Researcher: What is the target?

Modeller: The catalytic region of an integrase from Enterobacterales. The site spans strands, loops and helices, mixing exposed arginines with an aromatic side chain and accessible backbone.

Researcher: The target sequence is: MRPVCRTSCLQAHRFVPVDLPLLRPAAPNLTWSMDFVMDALATGRRIKCLTCVDDFTKECLTVTVAFGISGVQVTRILDSIALLRGYPATIRTDQGPEFTCRALDQWAYEHGVELRLIQPGKPTQNGFIESFNGRFRDECLNEHWFSDVSHARKTISEWRQD

The starting design, a three-helix minibinder, is: SEAEIWDWMEDIVERLEKRELTVEEQREYLRIFKRMKAADILSSSDAKEFLDFAIESHEEYLAEQ

The two are predicted to dock like this:
């Protein structure tokens, strides 16, 4: 483990004191992770689930289900979380096209958020989200045949509250 | 049928995402999708939601040109 991984990866932002960053690497609402989980309705129509978690508290911040989620829609989802909790210093993502688009980059700049792209196959960089997504698949997605996207959203919402 | 229209919309979005559409094709499909929404030709809420995604996706790709 590299303790210095350098808080430089957590760029000093306008929303964080810059004289001496008091960012705690393992503090609530400091670092989020997000990822997509794929599934399908009983009809065969593909759906995407955007999952987002707080890496410290291990809270699920959202599971948003749609037929597709654009980069702009990702920013709207993140804004809705931030409305309640404030913006994080860092969001960890993989390198998918939804996470490397101009909309998300501009959004991150505007809110002083550092996007950190996770290297494939690095367990120490995956954090809690890999474990969360595994449980999500095993306990929720694989246990149901969803008739429509509303059924999927309701079922996932009920699972999440447990 | 509505299922055939949905299959067609999925094909167009897939080609958009694979960068297989020219800018002019993107503009044409966006115009068609907007007409489809204005005419309210789809009945299921899921199909309408996919149409909304198709419109937004084309708008986003065109804006990044």
């Amino acid at each position: 483990m590299r303790p210095v991984c350098r808080t430089s990866c957590l760029q000093a932002h306008r929303f964080v004191p810059v004289d001496l960053p008091l960012l705690r690497p393992a503090a609530p609402n400091l670092t989020w992770s997000m990822d997509f989980v794929m599934d399908a309705l009983a009809t065969g129509r593909r759906i995407k689930c955007l999952t987002c978690v707080d890496d410290f508290t291990k809270e699920c911040l959202t599971v948003t289900v749609a037929f597709g989620i654009s980069g702009v829609q990702v920013t709207r989802i993140l804004d809705s979380i931030a409305l309640l909790r404030g913006y994080p210093a860092t969001i960890r993502t993989d390198q998918g096209p939804e996470f490397t688009c101009r909309a998300l980059d501009q959004w991150a700049y505007e809110h002083g958020v550092e996007l950190r792209l996770i290297q494939p196959g690095k367990p120490t960089q995956n954090g809690f989200i890999e474990s969360f997504n595994g449980r999500f698949r095993d306990e929720c997605l694989n246990e149901h045949w969803f008739s429509d996207v509303s059924h999927a959203r309701k079922t996932i919402s009920e699972w999440r509250q447990d | 049928s509505e299922a055939e229209i949905w299959d067609w919309m999925e094909d167009i979005v897939e080609r958009l995402e694979k960068r297989e559409l020219t800018v002019e094709e993107q503009r044409e499909y966006l115009r068609i999708f907007k007409r489809m929404k204005a005419a309210d030709i789809l009945s299921s809420s899921d199909a309408k939601e996919f149409l909304d995604f198709a419109i937004e996706s084309h708008e986003e790709y065109l804006a990044e040109q």

What kind of evidence do we have?

Modeller: Every structure and every change in binding here is computed, not measured. Each mutant is compared with the incumbent, the best design so far. Mutations are always in the binder, and the partners I name belong to the target.

Researcher: What happens with Glu10 to Trp, Asp46 to Lys, Glu49 to Met and Glu64 to Val?

Modeller: That mutant ranks far worse, with no reliable pose. Glu10 in helix 1 and Glu49 in helix 3 form salt bridges with target Arg45 and Arg153, while Asp46 hydrogen-bonds to the Val149 backbone and Glu64 lies against Arg102. Stripping acids from such a basic surface probably hurts.

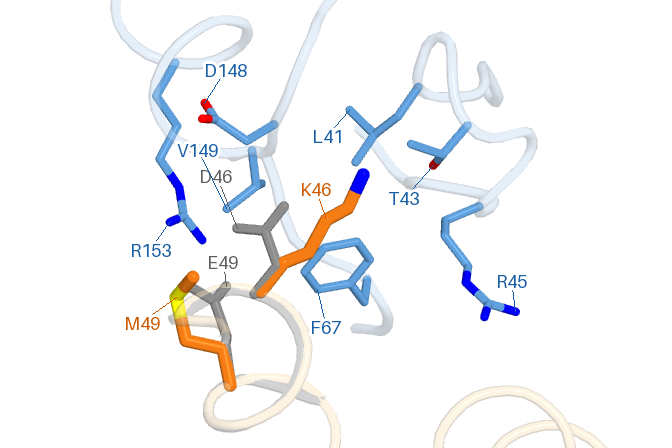
Asp46 to Lys and Glu49 to Met overlaid on the earlier pose near Phe67, Val149 and Arg153, with old side chains gray, new ones orange and target residues blue. Here and below, any dashes link polar atoms that lie close in one sampled model; a bond that most other predictions lack is treated as absent in the text.

Researcher: And Phe50 to Met, Glu56 to Gln and Glu60 to Ser, all in helix 3?

Modeller: Far worse, and its placement is uncertain. In the incumbent, Phe50 rests on target Phe67, Glu56 pairs with Arg76, and Glu60 hydrogen-bonds to Ser70 and the backbone of Gly71 and Val72. Glutamine lacks the charge, and serine probably lacks the reach.

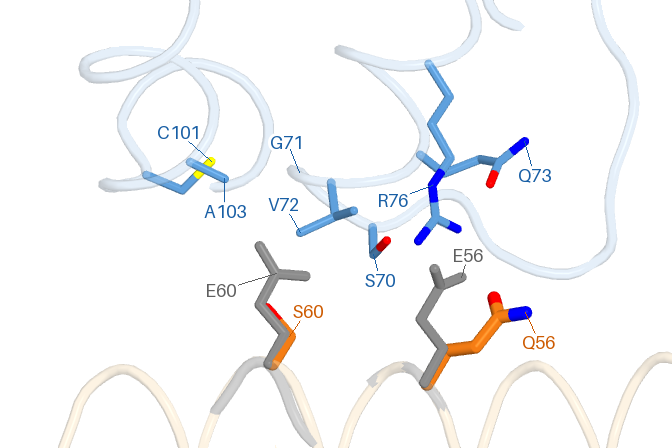
Glu60 to Ser and Glu56 to Gln overlaid near target Ser70, Gly71, Val72 and Arg76.

Researcher: What about Glu10 to Trp, Glu56 to Thr and Glu64 to Met?

Modeller: It ranks worse, without a dependable pose. The acids facing target Arg45, Arg76 and Arg102 all become neutral, which plausibly weakens the attraction.

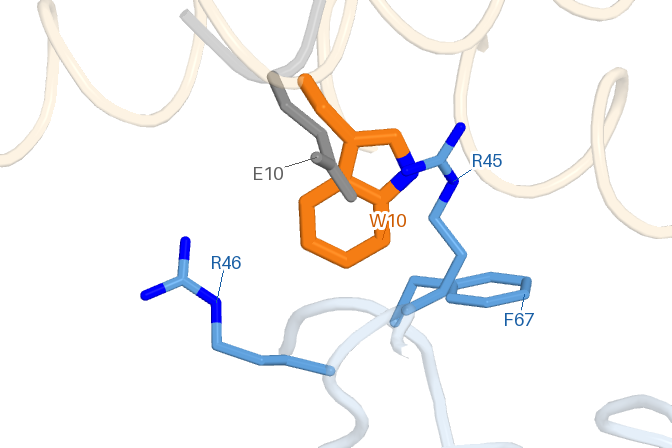
Glu10 to Trp beside target Arg45, Arg46 and Phe67.

Researcher: Suppose Phe53, Glu56 and Glu60 all become Lys.

Modeller: The ranking is far worse, and no clear binding mode emerges. The ring lying on target Gly68 and Ile69 disappears. Lysine may also repel Arg76, and it cannot accept hydrogen bonds from the backbone as glutamate can.

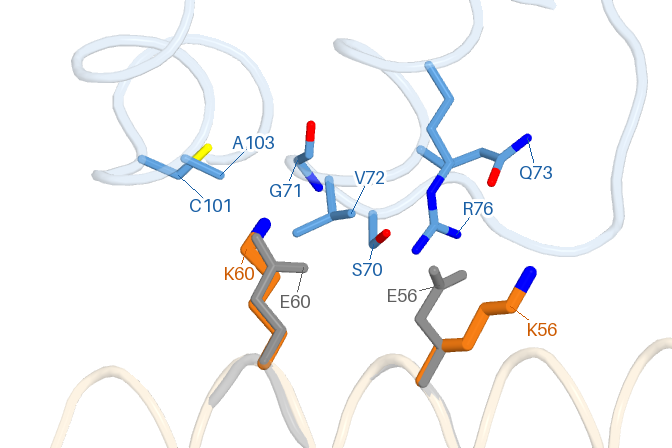
Glu60 to Lys and Glu56 to Lys overlaid near target Gly71, Val72 and Arg76.

Researcher: How do Ala3 to Gln, Asp7 to Trp and Asp46 to Tyr fare?

Modeller: They rank far worse, with the pose unresolved. In helix 1, Ala3 meets target Arg45 through its backbone, but Asp7 uses a charge that tryptophan lacks. Tyrosine may fit poorly where little Asp46 nestles against Phe67, Asp148 and Val149.

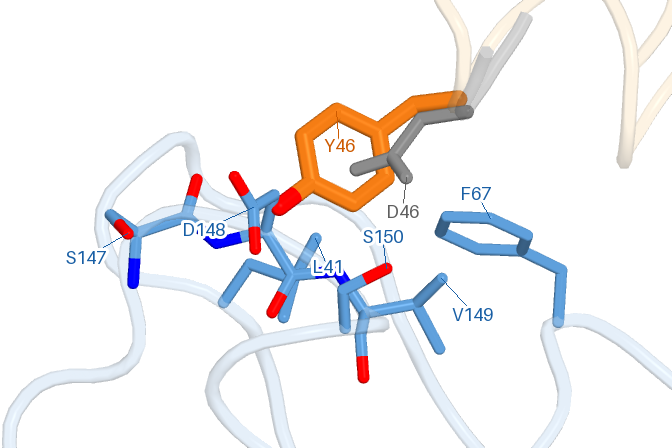
Asp46 to Tyr overlaid near target Phe67, Asp148 and Val149.

Researcher: Take Ala3 to Asp, Trp6 to Glu, Glu49 to Trp and Glu56 to Asp.

Modeller: This ranks far worse and cannot be placed with confidence. Trp6 covers target Arg45 and Phe67 with a broad ring that glutamate cannot mimic. Trp49 cannot form the salt bridge to Arg153, and the shorter Asp56 may struggle to reach Arg76.

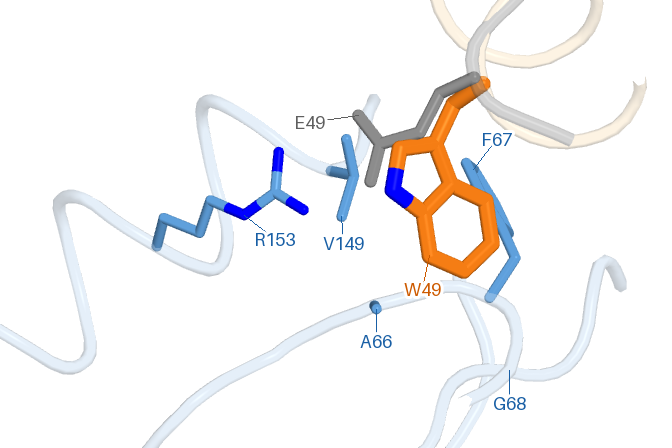
Glu49 to Trp overlaid near target Phe67 and Arg153.

Researcher: What of Glu4 to Ala, Asp11 to Asn and Phe53 to Tyr?

Modeller: This mutant ranks better and becomes the incumbent. Tyr53 keeps a ring against target Gly68 and Ile69, while positions 4 and 11 in helix 1 have no lasting partner before or after. Elsewhere, Glu14 gains a salt bridge to Arg46, and Glu64 a hydrogen bond to the Arg102 backbone. No single mutation can take the credit.

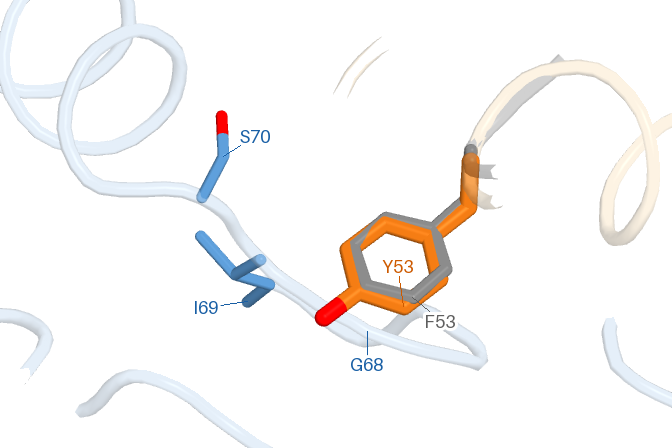
Phe53 to Tyr beside target Gly68, Ile69 and Ser70.

Researcher: Now Glu14 to Arg, Glu49 to Asp, Glu56 to Gly and Glu60 to Gln?

Modeller: Far worse, with no trustworthy pose. Arg14 brings like charge toward target Arg46, Asp49 shortens the reach to Arg153, and Gln60 loses its charge. Glycine leaves nothing to meet Gln73 or Arg76 and may loosen helix 3.

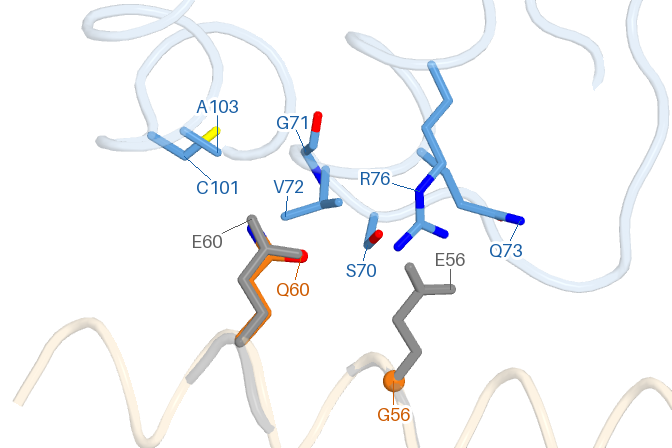
Glu60 to Gln and Glu56 to Gly overlaid near target Ser70, Gln73 and Arg76.

Researcher: And Lys18 to Asn, Phe33 to Leu, Ser57 to Leu and Ala63 to Glu?

Modeller: They rank better, and all are carried forward. Leu57 in helix 3 reaches target Ser70, which the smaller serine does not steadily touch. The other three, one in each helix, make no consistent contact, and Glu14 loses its bridge to Arg46. The added packing may help, but it isn't tested alone.

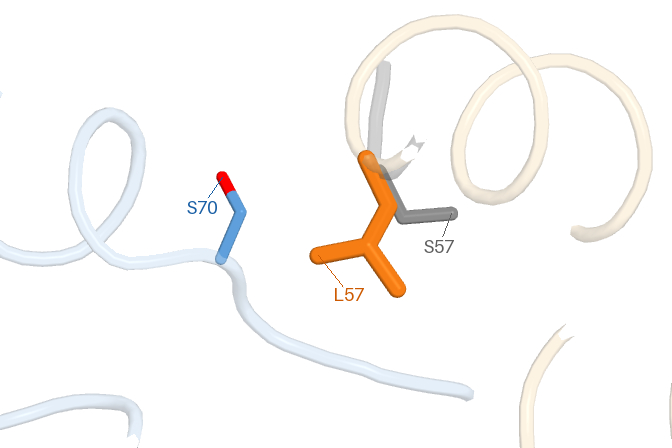
Ser57 to Leu beside target Ser70.

Researcher: How about Ala3 to Asp, Glu56 to Phe and Glu60 to Leu?

Modeller: The result ranks far worse, and the pose is in doubt. Hydrophobic side chains cannot reproduce Glu56's bonds to target Gln73 and Arg76, or Glu60's to Ser70, Gly71 and Val72. That patch seems to need polar partners.

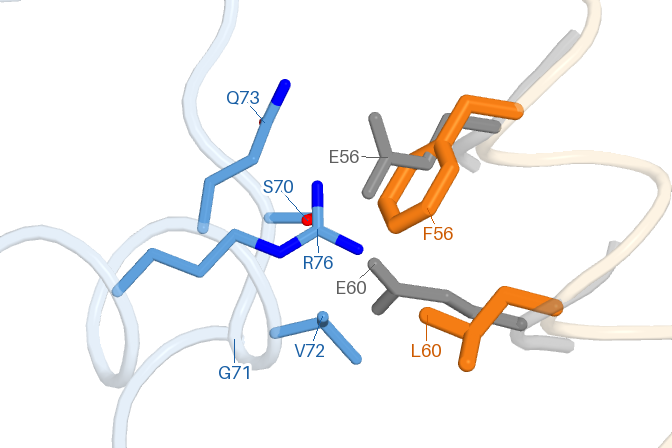
Glu56 to Phe and Glu60 to Leu beside target Ser70, Val72, Gln73 and Arg76.

Researcher: Consider Ala3 to Ser, Asp7 to Gln, Glu60 to Gln and Tyr61 to Ala.

Modeller: It ranks far worse, with no convincing placement. Tyr61 only grazes target Pro97, so I suspect the lost charges more. Gln7 cannot form a salt bridge to Arg45, and Gln60 probably holds the backbone NH groups less well than a carboxylate.

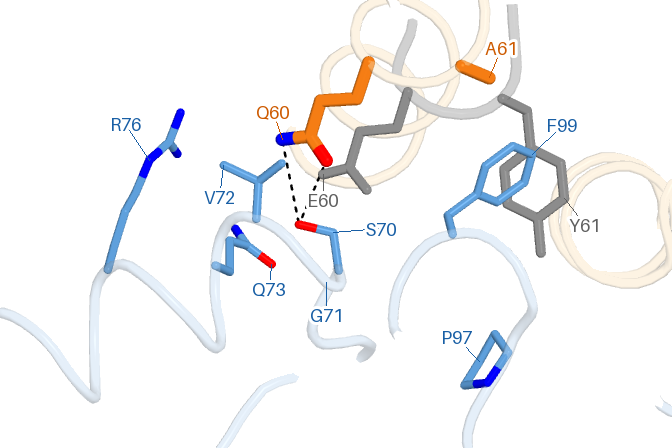
Glu60 to Gln and Tyr61 to Ala near target Gly71, Val72 and Pro97.

Researcher: What do Ile41 to Pro, Tyr53 to Phe and His58 to Phe do?

Modeller: Together they rank worse. Phe53 still covers target Gly68 and Ile69 but loses tyrosine's contact with Ser70. Position 41 in a loop and position 58 in helix 3 have no steady partner, though they could affect the binder's fold.

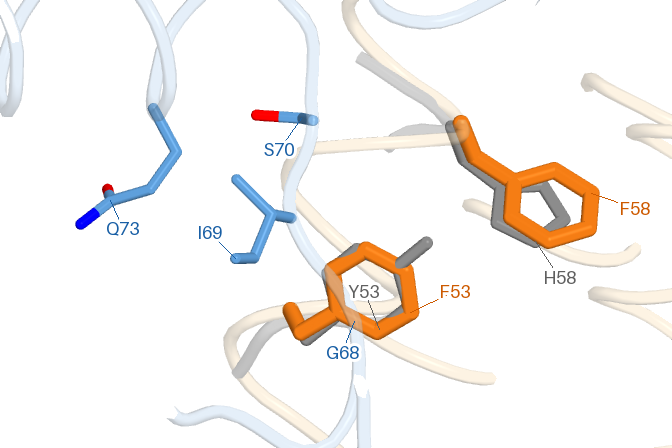
Tyr53 to Phe and His58 to Phe with target Gly68, Ile69 and Ser70.

Researcher: And Glu17 to Asp, Glu49 to Ala and Glu56 to Pro?

Modeller: Far worse, with no settled pose. Asp17 in helix 1 keeps the charge that sits awkwardly near target Glu98. The acids serving Arg153 and Arg76 both go, and proline probably distorts helix 3.

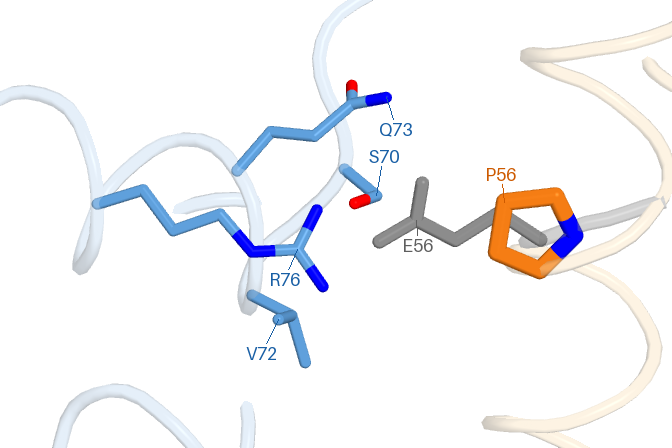
Glu56 to Pro overlaid near target Gln73 and Arg76.

Researcher: What if Trp6, Glu17 and Glu49 all become Tyr?

Modeller: That ranks far worse, despite new contacts. Tyr17 hydrogen-bonds to target Lys48 and touches Pro97 and Glu98. Tyr49 lies on Ala66 and Phe67 and bonds to Gln73 and the Gly68 backbone. But the Arg153 salt bridge goes, Tyr6 keeps Arg45 without Phe67, and Asp46 lets go of Asp148 and Val149. Those losses apparently outweigh the gains.

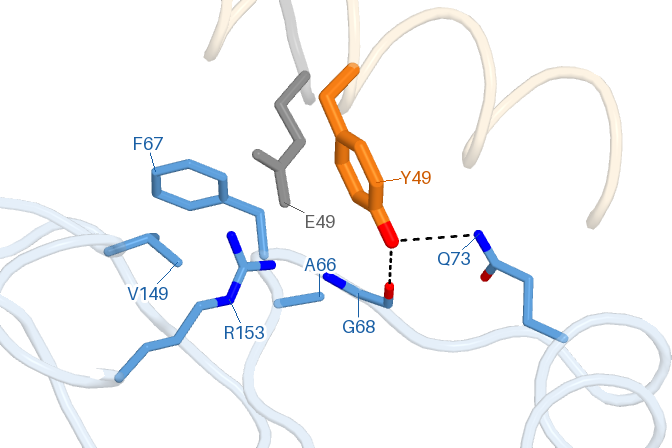
Glu49 to Tyr among target Ala66, Phe67, Gly68, Gln73 and Arg153.

Researcher: How does Asp46 to Tyr with Glu49 to Leu and Glu60 to Tyr compare?

Modeller: It ranks far worse, and its position is unreliable. Helix 3 gives up the acids that engage target Val149, Arg153 and the Ser70 to Val72 stretch. Bulk seems a poor substitute for those polar bonds.

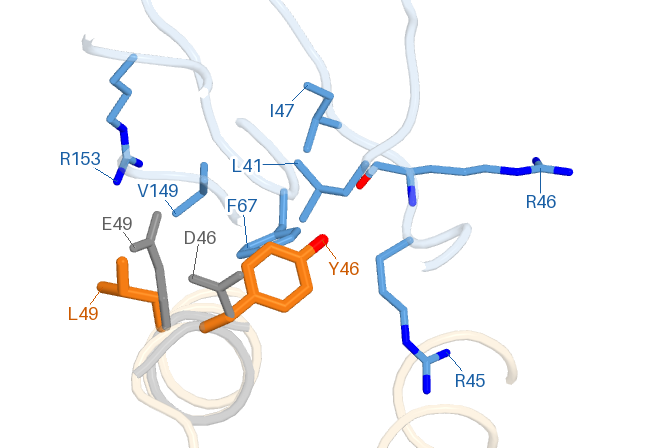
Asp46 to Tyr and Glu49 to Leu overlaid near target Phe67, Val149 and Arg153.

Researcher: What about Gln26 to Met, Ile32 to Glu and Tyr61 to Arg?

Modeller: This one ranks far better and takes over as incumbent. Positions 26 and 32 in helix 2 have no steady partner, and Arg61 drops the faint touch on target Pro97. Elsewhere, Glu17 gains salt bridges to Arg46 and Lys48, Glu10 settles against Arg45, and Tyr53 leaves Ser70. The effect looks indirect, since the new side chains' contacts don't explain it.

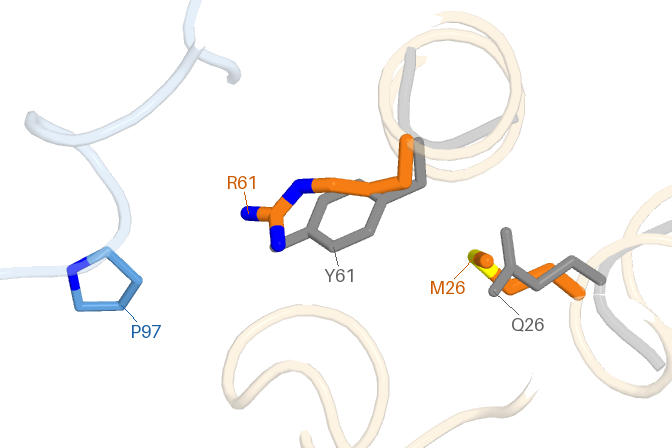
Tyr61 to Arg and Gln26 to Met, shown with target Pro97.

Researcher: And Trp6 to Glu, Asp7 to Arg, Arg19 to Leu and Leu57 to Asn?

Modeller: They rank far worse, leaving no credible pose. The ring over target Arg45 and Phe67 is gone, and Arg7 probably repels Arg45. Asn57 replaces the leucine resting on Ser70, while Arg19, in a loop, only brushes Thr100 and Cys101 to begin with.

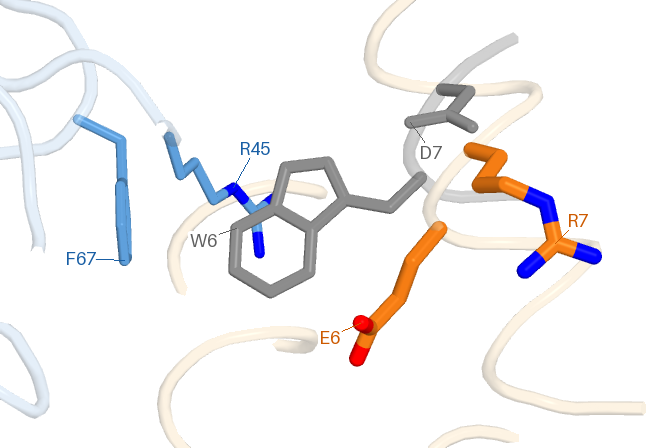
Trp6 to Glu and Asp7 to Arg beside target Arg45 and Phe67.

Researcher: What comes of Trp6 to Phe, Glu17 to Gln and Phe50 to Tyr?

Modeller: The mutant ranks worse. Both rings keep their partners, but Gln17 loses the salt bridges to target Arg46 and Lys48, a plausible cause. Glu14 picks up Arg46, and Glu56 replaces Glu60 in hydrogen-bonding to Ser70.

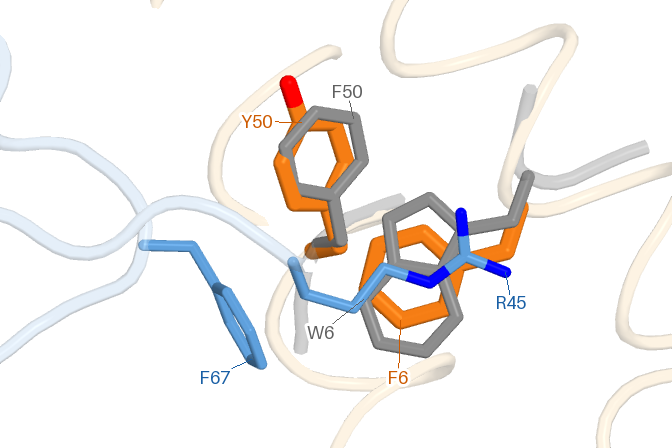
Trp6 to Phe and Phe50 to Tyr beside target Arg45 and Phe67.

Researcher: Which design is best overall?

Modeller: The incumbent carrying Ala4, Asn11, Asn18, Met26, Glu32, Leu33, Tyr53, Leu57, Arg61 and Glu63. It ranks far better than the start, with a confidently predicted interface.

Its sequence is: SEAAIWDWMENIVERLENRELTVEEMREYLRELKRMKAADILSSSDAKEFLDYAIELHEERLEEQ

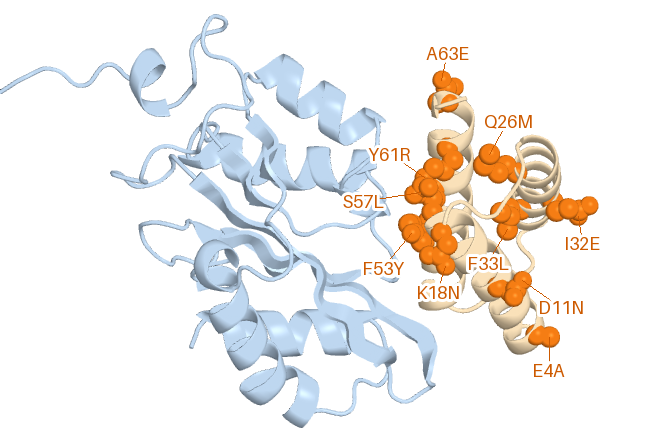
The final complex, with the target pale blue, the binder pale orange and side chains that differ from the start as orange spheres.

Researcher: So what does this target want from a binder?

Modeller: The predictions favor acids around an aromatic centre, though mutations come in groups, so each preference is an inference. On helix 1, Asp7 and Glu10 pair with target Arg45, and Glu17 with Arg46 and Lys48. On helix 3, Asp46 holds the Val149 backbone, Glu49 meets Arg153, Glu56 meets Arg76, and Glu60 bonds to Ser70, Gly71 and Val72. Glu63 and Glu64 reach Arg102 through backbone hydrogen bonds.

For packing, the predictions favor Trp6 and Phe50 on target Phe67, Tyr53 over Gly68 and Ile69, and Leu57 against Ser70. They argue against neutralizing or reversing the interface acids, trading them for bulky hydrophobes, replacing the central rings with charges, or putting glycine or proline in helix 3. The predicted gains come from keeping that network and varying the positions around it.